# Fitting a minibinder to a partly hydrophobic Duganella peptide

The site on this putative modified peptide from an unclassified Duganella posed a mixed chemical problem. A greasy helical surface lay near charged side chains, so a binder had to bury hydrocarbon without stranding charges away from water.

Target: MNLPSHSSDAVNVLLDKLANDDDFRAKLLAQPAETLAGIGINAGAGDIPDLRTLPSKEVVQANRVAMQEKLGSPVAMALFLLAGTV

Starting 66-residue binder: MSKKEFLRELKRIAKRSVKEARRFIEENREFIGEKIGLDDDFIDAFIELLERDRKSFLKLVNAIEQ

Modelled complex:
């Protein structure tokens, strides 16, 4: 697998949508690679298992600054996508 | 020990035994934090992935090793 490529802007968009957007959250669970590509996070379709859980909107809101800093790392982003948690 | 050498050893151990690989990660949290850039919460997630899905764990290790 390749580590995801993404910008800090893409992390910001991801976290905004995870905190606020129910349709995005549902799309991410159903079609993870396609949904991530739509916001500029390129992860191979065969490399992301079907996401079964996401952090709640409340967890994302409460941890926004820490998540923004941590998910700038391609390794941390890959692990987040594979494990569904942080 | 270099990052690549560490990841090669971790991969070798994980192919042999999930339990031993978990122990190896636990014994090396400081190294992982400094050289790979995962804090303790992410190291916990890394162990969880190892235990739940060794195949995906090994794919991630390969990607970091590059």
């Amino acid at each position: 697998m390749n580590l995801p490529s993404h910008s800090s802007d893409a992390v910001n968009v991801l976290l905004d949508k995870l905190a606020n957007d129910d349709d995005f959250r549902a799309k991410l669970l159903a079609q993870p690679a396609e949904t991530l590509a739509g916001i500029g996070i390129n992860a191979g379709a065969g490399d992301i298992p079907d996401l079964r859980t996401l952090p709640s909107k409340e967890v994302v809101q409460a941890n926004r600054v820490a998540m923004q800093e941590k998910l700038g790392s391609p390794v941390a982003m890959a692990l987040f996508l594979l494990a569904g948690t942080v | 020990m270099s990052k690549k050498e560490f990841l090669r050893e971790l991969k070798r151990i994980a192919k042999r035994s999930v339990k031993e690989a978990r122990r190896f990660i636990e014994e090396n949290r400081e190294f992982i934090g400094e050289k790979i850039g995962l804090d303790d919460d992410f190291i916990d997630a890394f162990i969880e992935l190892l235990e739940r899905d060794r195949k995906s764990f090994l794919k991630l290790v390969n990607a970091i090793e590059q």

All structures and outcomes here were computed, and none was measured. Each variant was built on the best design so far, called the template, and compared with it.

## L38K and D39Q

With L38K and D39Q, the binder was predicted to bind much less avidly. In the binder's loop, Leu38 had rested on target Val75 and Leu79, while Asp39 paired with target Lys70. The mutations put charge against hydrocarbon and neutralized a salt-bridge partner, and no reliable pose emerged.

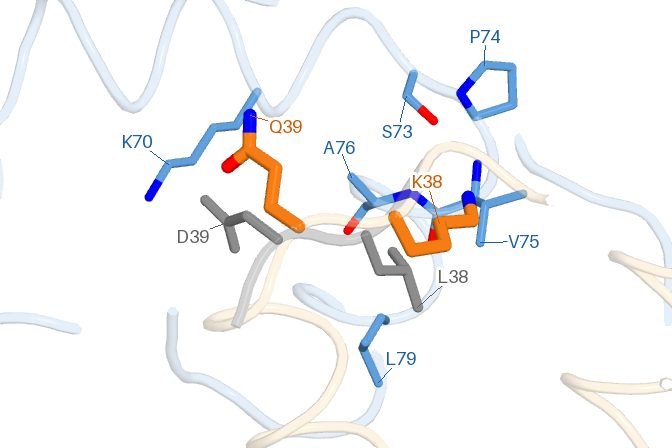
L38K and D39Q overlaid on the template's pose near target Lys70, Val75 and Leu79, with old side chains gray, new ones orange and target residues blue. These views use one predicted model apiece and draw its polar contacts as dashes; a bond that most other predictions lack is treated as absent in the text.

## D39S and I64A

Next to the template, the D39S/I64A variant was expected to bind far worse. Serine lacked the charge to pair with target Lys70, and alanine offered less surface than helix 4's Ile64 had laid on target Val75. Either loss could explain the uncertain placement.

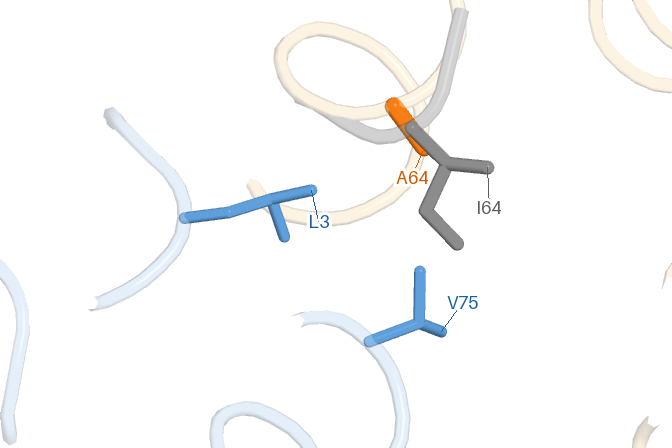
I64A overlaid on the template's pose near target Leu3 and Val75.

## L38E and F42E

L38E with F42E appeared to impair modelled binding. Phe42, in helix 3, had touched target Lys70, Leu71, Ala76, Leu79 and Val86. Glutamates here and at position 38 would be costly to bury on this mostly nonpolar surface, and the binder found no dependable position.

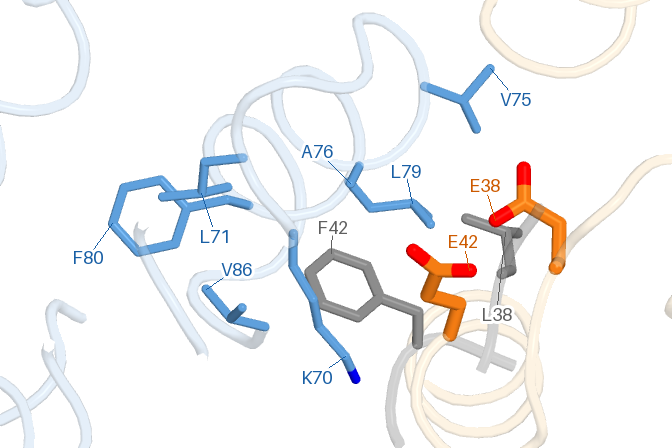
F42E and L38E beside target Lys70, Val75, Ala76 and Leu79.

## D39K

With D39K alone, predicted binding became far weaker, and the pose uncertain. The mutation replaced the acid paired with target Lys70 by a base, probably turning attraction into repulsion.

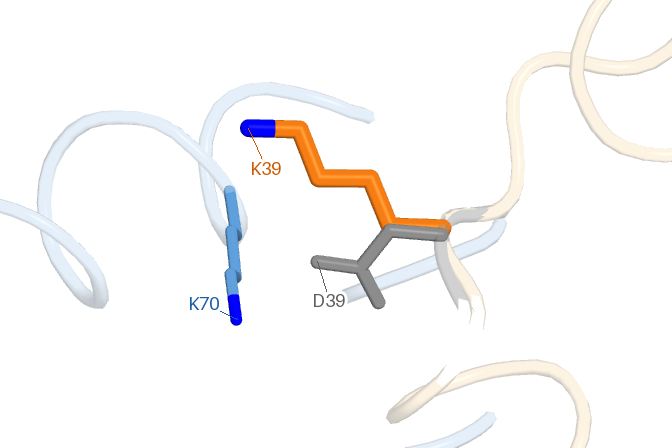
D39K overlaid on the template's pose beside target Lys70.

## L60E

The L60E variant was computed to bind far worse than the template. Leu60, in helix 4, had lain against target Leu79 and Leu82. No convincing complex formed, plausibly because leucines cannot compensate a carboxylate for lost water.

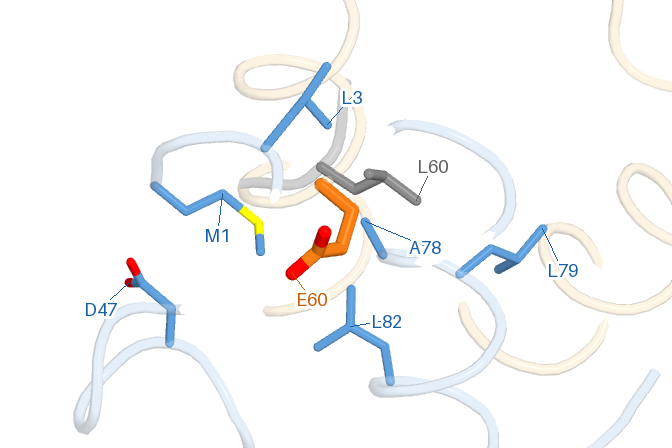
L60E overlaid on the template's pose near target Leu79 and Leu82.

## D39A and A45E

D39A with A45E appeared to impair predicted binding severely. The first removed the salt bridge to target Lys70, and the second put a long acid where helix 3 had met target Leu79. The unresolved pose left their contributions unclear.

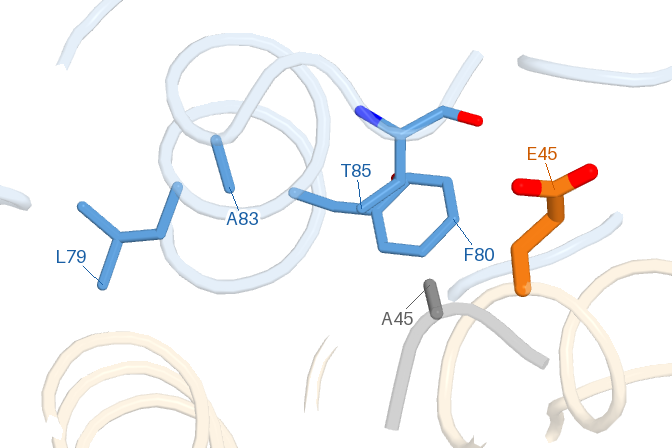
A45E near target Leu79, Phe80, Ala83 and Thr85.

## F42D and L60V

With F42D and L60V, the binder was expected to hold the target much less tightly. Aspartate replaced a broadly packed ring, while valine shortened the side chain facing target Leu79 and Leu82. Both probably reduced hydrophobic coverage, though the pose was too doubtful to tell.

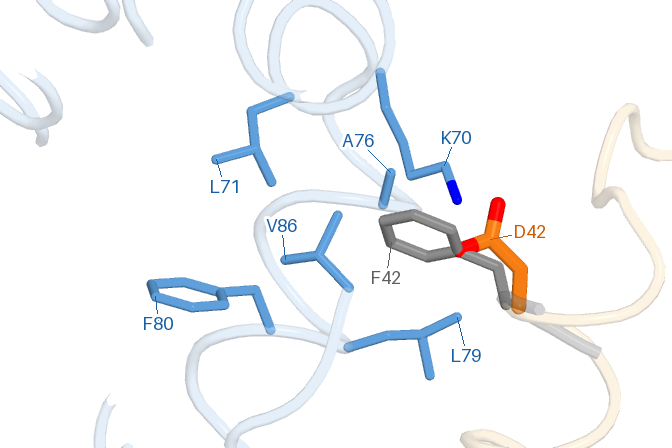
F42D among target Lys70, Leu71, Ala76, Leu79 and Val86.

## A63I

Relative to the template, A63I gave far worse predicted binding and no trustworthy pose. Ala63, in helix 4, had nestled against target Met1 and Leu3. Isoleucine preserved the nonpolar character, so its branched bulk was the likelier problem.

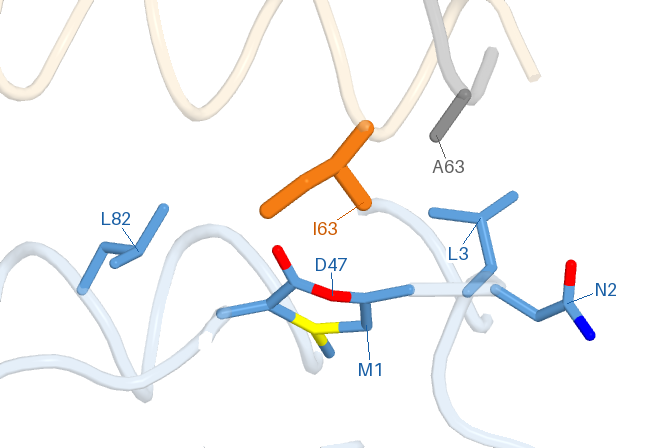
A63I beside target Met1, Asn2 and Leu3.

## A45H

A45H appeared to weaken binding in the model, leaving the placement unsettled. A polar ring replaced the methyl group that had touched target Leu79, and may have been too large for the space.

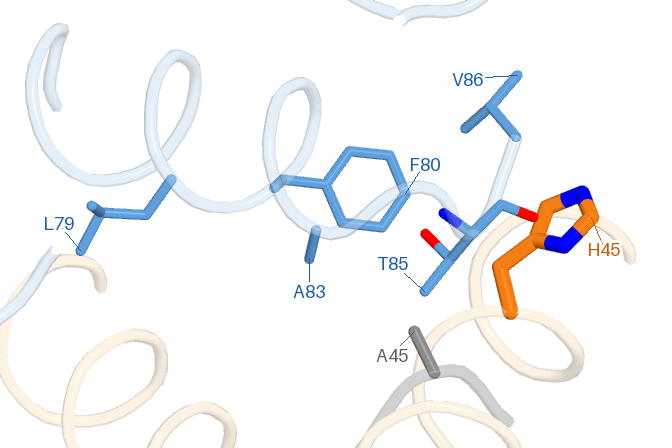
A45H near target Leu79, Ala83 and Thr85.

## F42L

With F42L, the binder was predicted to bind more avidly. Leucine gave up target Leu71 but retained Lys70, Ala76, Leu79 and Val86. Binder Ala45 now reached target Thr85, and binder Arg52 leaned on target Ala83, suggesting that a smaller hydrophobe let helix 3 settle more comfortably. This variant became the template.

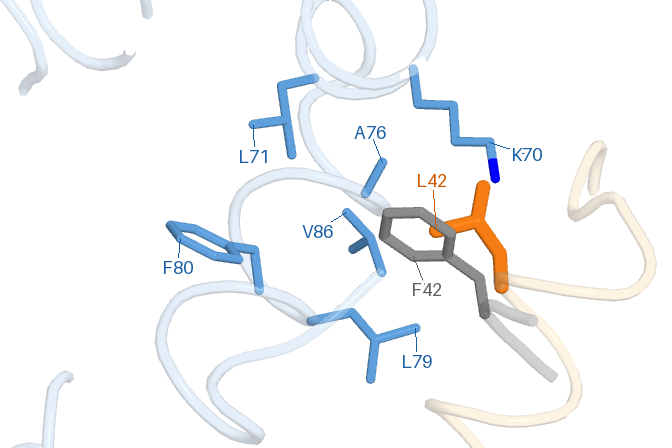
F42L among target Lys70, Leu71, Ala76, Leu79 and Val86.

## D41A and L42F

Next to the new template, the D41A/L42F variant was expected to bind far worse, and it lacked a credible pose. Restoring phenylalanine made this the starting design minus the Asp41 salt bridge to target Lys70. Since the starting design had a defined interface, that acid probably mattered.

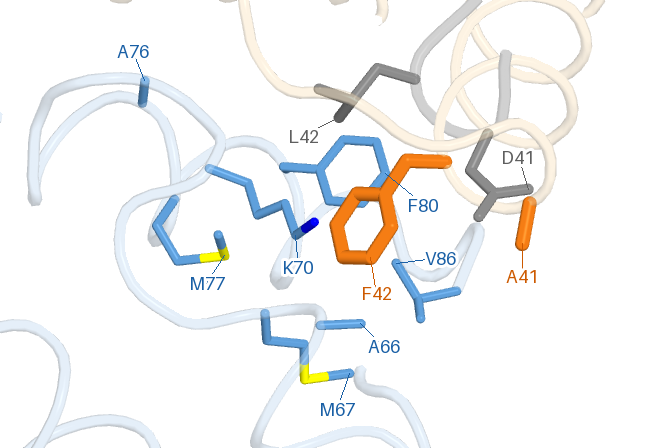
L42F and D41A near target Lys70, Ala76 and Val86.

## L49I and S56K

L49I with S56K appeared to improve predicted binding. Ile49, in helix 3, kept target Leu82 but let go of Leu79. Whereas Ser56 had only grazed Leu82, Lys56 lay against it and target Asp47, hydrogen-bonded to the Asp47 backbone and formed a salt bridge with target Asp50.

Binder Arg52 also paired with Asp50 while leaving Ala83, and binder Asp41 gained target Val86 as Ala45 lost Thr85. Positive charge plausibly suited this acidic loop, although neither mutation was tested alone. Both were carried forward.

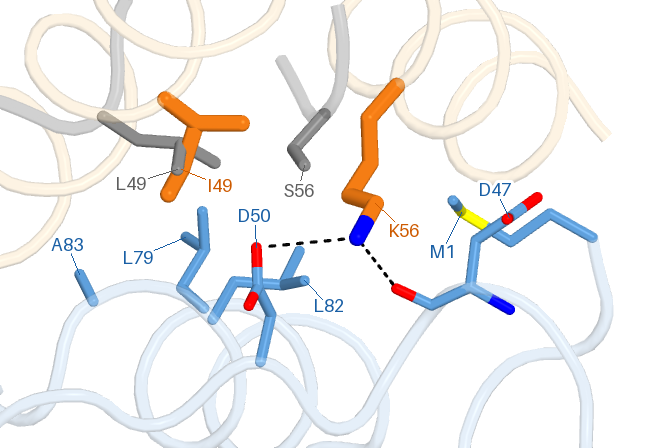
S56K and L49I near target Asp47, Asp50, Leu79 and Leu82.

## L38F and E48K

With L38F and E48K, the binder was computed to bind far more avidly. Leu38 had by now touched only target Leu79, whereas the broader Phe38 also covered Val75. In helix 3, Glu48 had scarcely met target Ala83, but Lys48 packed against it and hydrogen-bonded to its backbone. Binder Arg52 added a hydrogen bond to the target Asp50 backbone. The gain could not be divided between the mutations, and both entered the template.

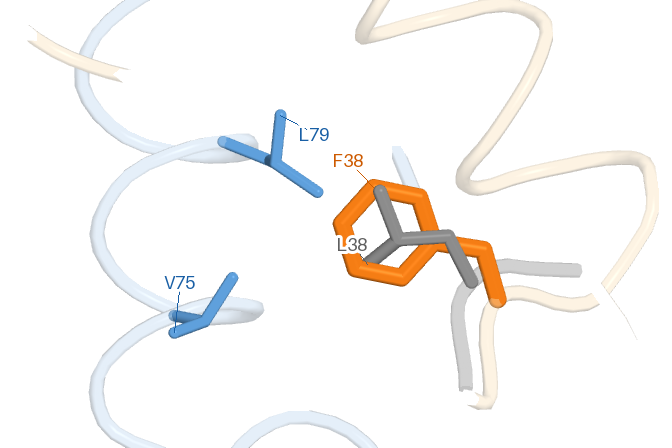
L38F beside target Val75 and Leu79.

## K48Q and I64V

Against this template, the K48Q/I64V variant was predicted to bind far worse. Neither shorter side chain held a lasting contact, so the links from these positions to target Ala83 and Val75 disappeared. The binder shifted, with Asp39 and Leu42 losing their packing against target Lys70, and Leu42 also leaving Val86.

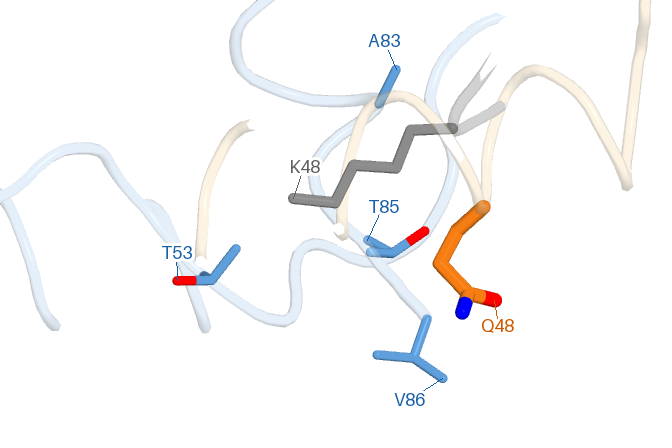
K48Q near target Ala83, Thr85 and Val86.

## D39E and I64T

D39E with I64T appeared to impair modelled binding greatly, and no firm pose remained. Glutamate kept the charge facing target Lys70 but lengthened its reach, while threonine brought a hydroxyl toward target Val75. Altered salt-bridge geometry or poorer packing could each have been responsible.

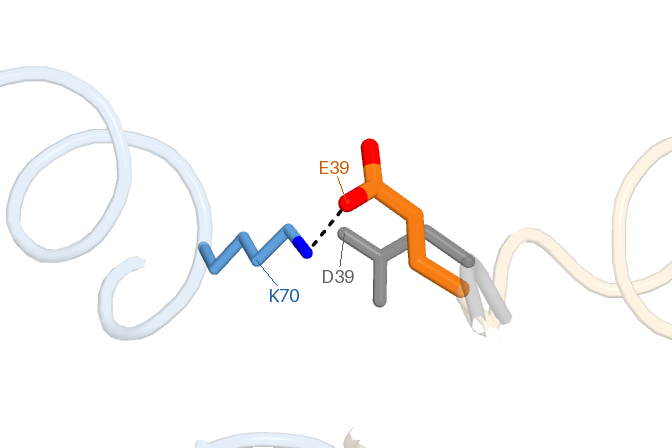
D39E beside target Lys70.

## I49D and K59H

With I49D and K59H, expected affinity fell steeply and the pose became doubtful. In the current template, Ile49 touched target Leu79, Leu82 and Ala83, unpromising neighbors for an acid. Lys59, in helix 4, lay on target Met1 and paired with Asp47, a role that shorter, mostly neutral histidine would probably fill poorly.

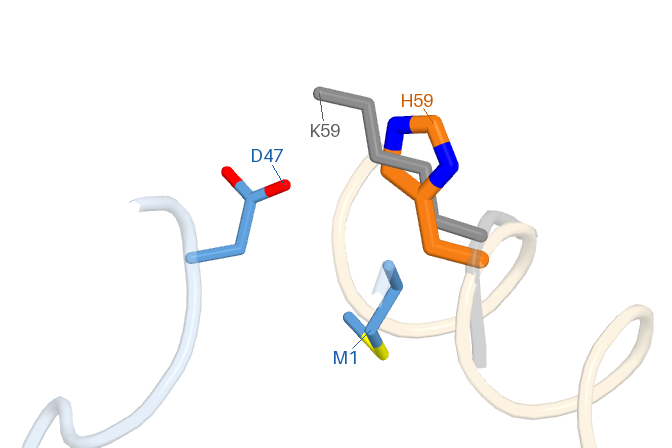
K59H overlaid on the template's pose near target Met1 and Asp47.

## F38I

The F38I variant was predicted to bind far worse than the template. Isoleucine retained target Leu79 but missed Val75, and binder Arg52 lost its hydrogen bond to the target Asp50 backbone. This single mutation suggested that the ring's reach mattered beyond hydrophobicity alone.

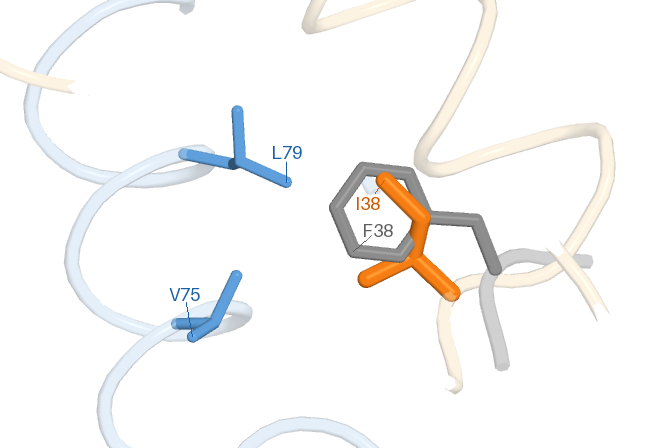
F38I beside target Val75 and Leu79.

## L42T and K59A

L42T with K59A appeared to impair computed binding sharply. Thr42 hydrogen-bonded to target Lys70 but surrendered leucine's packing, and Ala59 kept target Met1 without the salt bridge to Asp47. Binder Asp41 lost Lys70 and Val86, and Asp39 stopped packing against Lys70. The new hydrogen bond and a contact between binder Leu60 and target Leu79 apparently could not compensate.

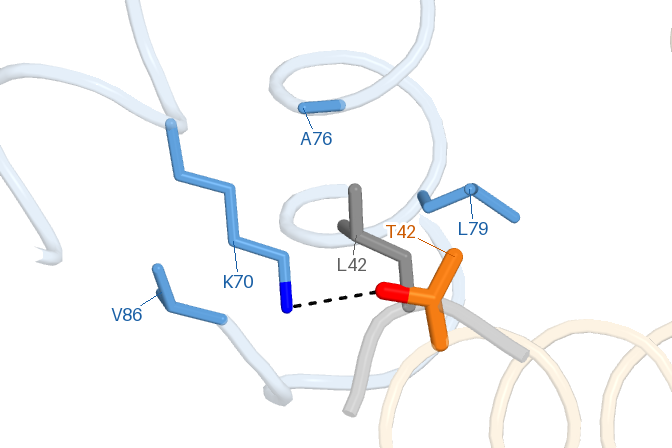
L42T among target Lys70, Ala76, Leu79 and Val86.

## A45L

With A45L, the binder was predicted to bind much less avidly, without a settled pose. Ala45 had only brushed target Leu79, Ala83 and Thr85. Taken with the histidine and glutamate variants, this suggested a gap too narrow for larger side chains, whatever their polarity.

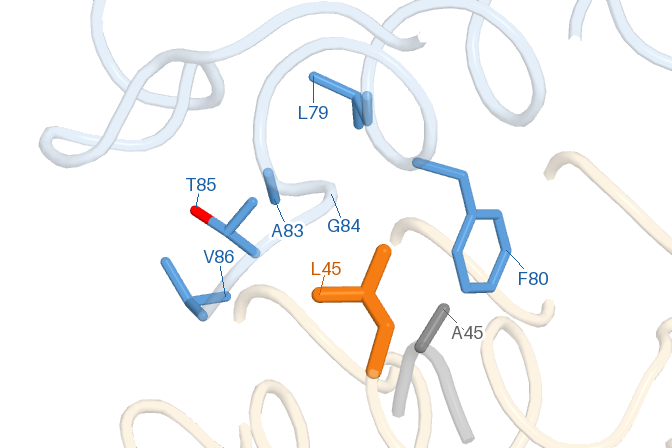
A45L near target Leu79, Ala83 and Thr85.

## What the target wants from a binder

The best design carried L38F, F42L, E48K, L49I and S56K. It had a confidently modelled interface and was predicted to bind far better than the starting design.

Final binder: MSKKEFLRELKRIAKRSVKEARRFIEENREFIGEKIGFDDDLIDAFIKILERDRKKFLKLVNAIEQ

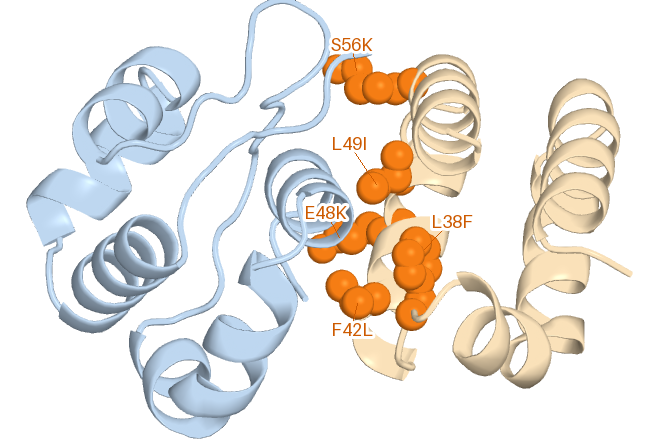
The final complex, with the target pale blue, the binder pale orange and side chains that differ from the start as orange spheres.

The predictions favored a closely fitted hydrophobic center over target Val75, Ala76, Leu79 and Leu82, supplied by binder Phe38, Leu42, Phe46, Ile49 and Ile64. Shape mattered, with an aromatic ring preferred at position 38 and leucine at 42. Leu60, which ended against target Met1, was best left uncharged, and positions 45 and 63 favored small alanines.

Around that center, the predictions favored complementary charges: binder Asp39 and Asp41 facing target Lys70, and binder Lys56 and Lys59 facing target Asp50 and Asp47. Binder Lys48 and Arg52 added hydrogen bonds to the target backbone. Several of these preferences rested on paired mutations or contacts alone, and so were less certain. The changes to avoid were charge within the hydrophobic center, loss of the acids beside target Lys70, and extra bulk where an alanine already fitted.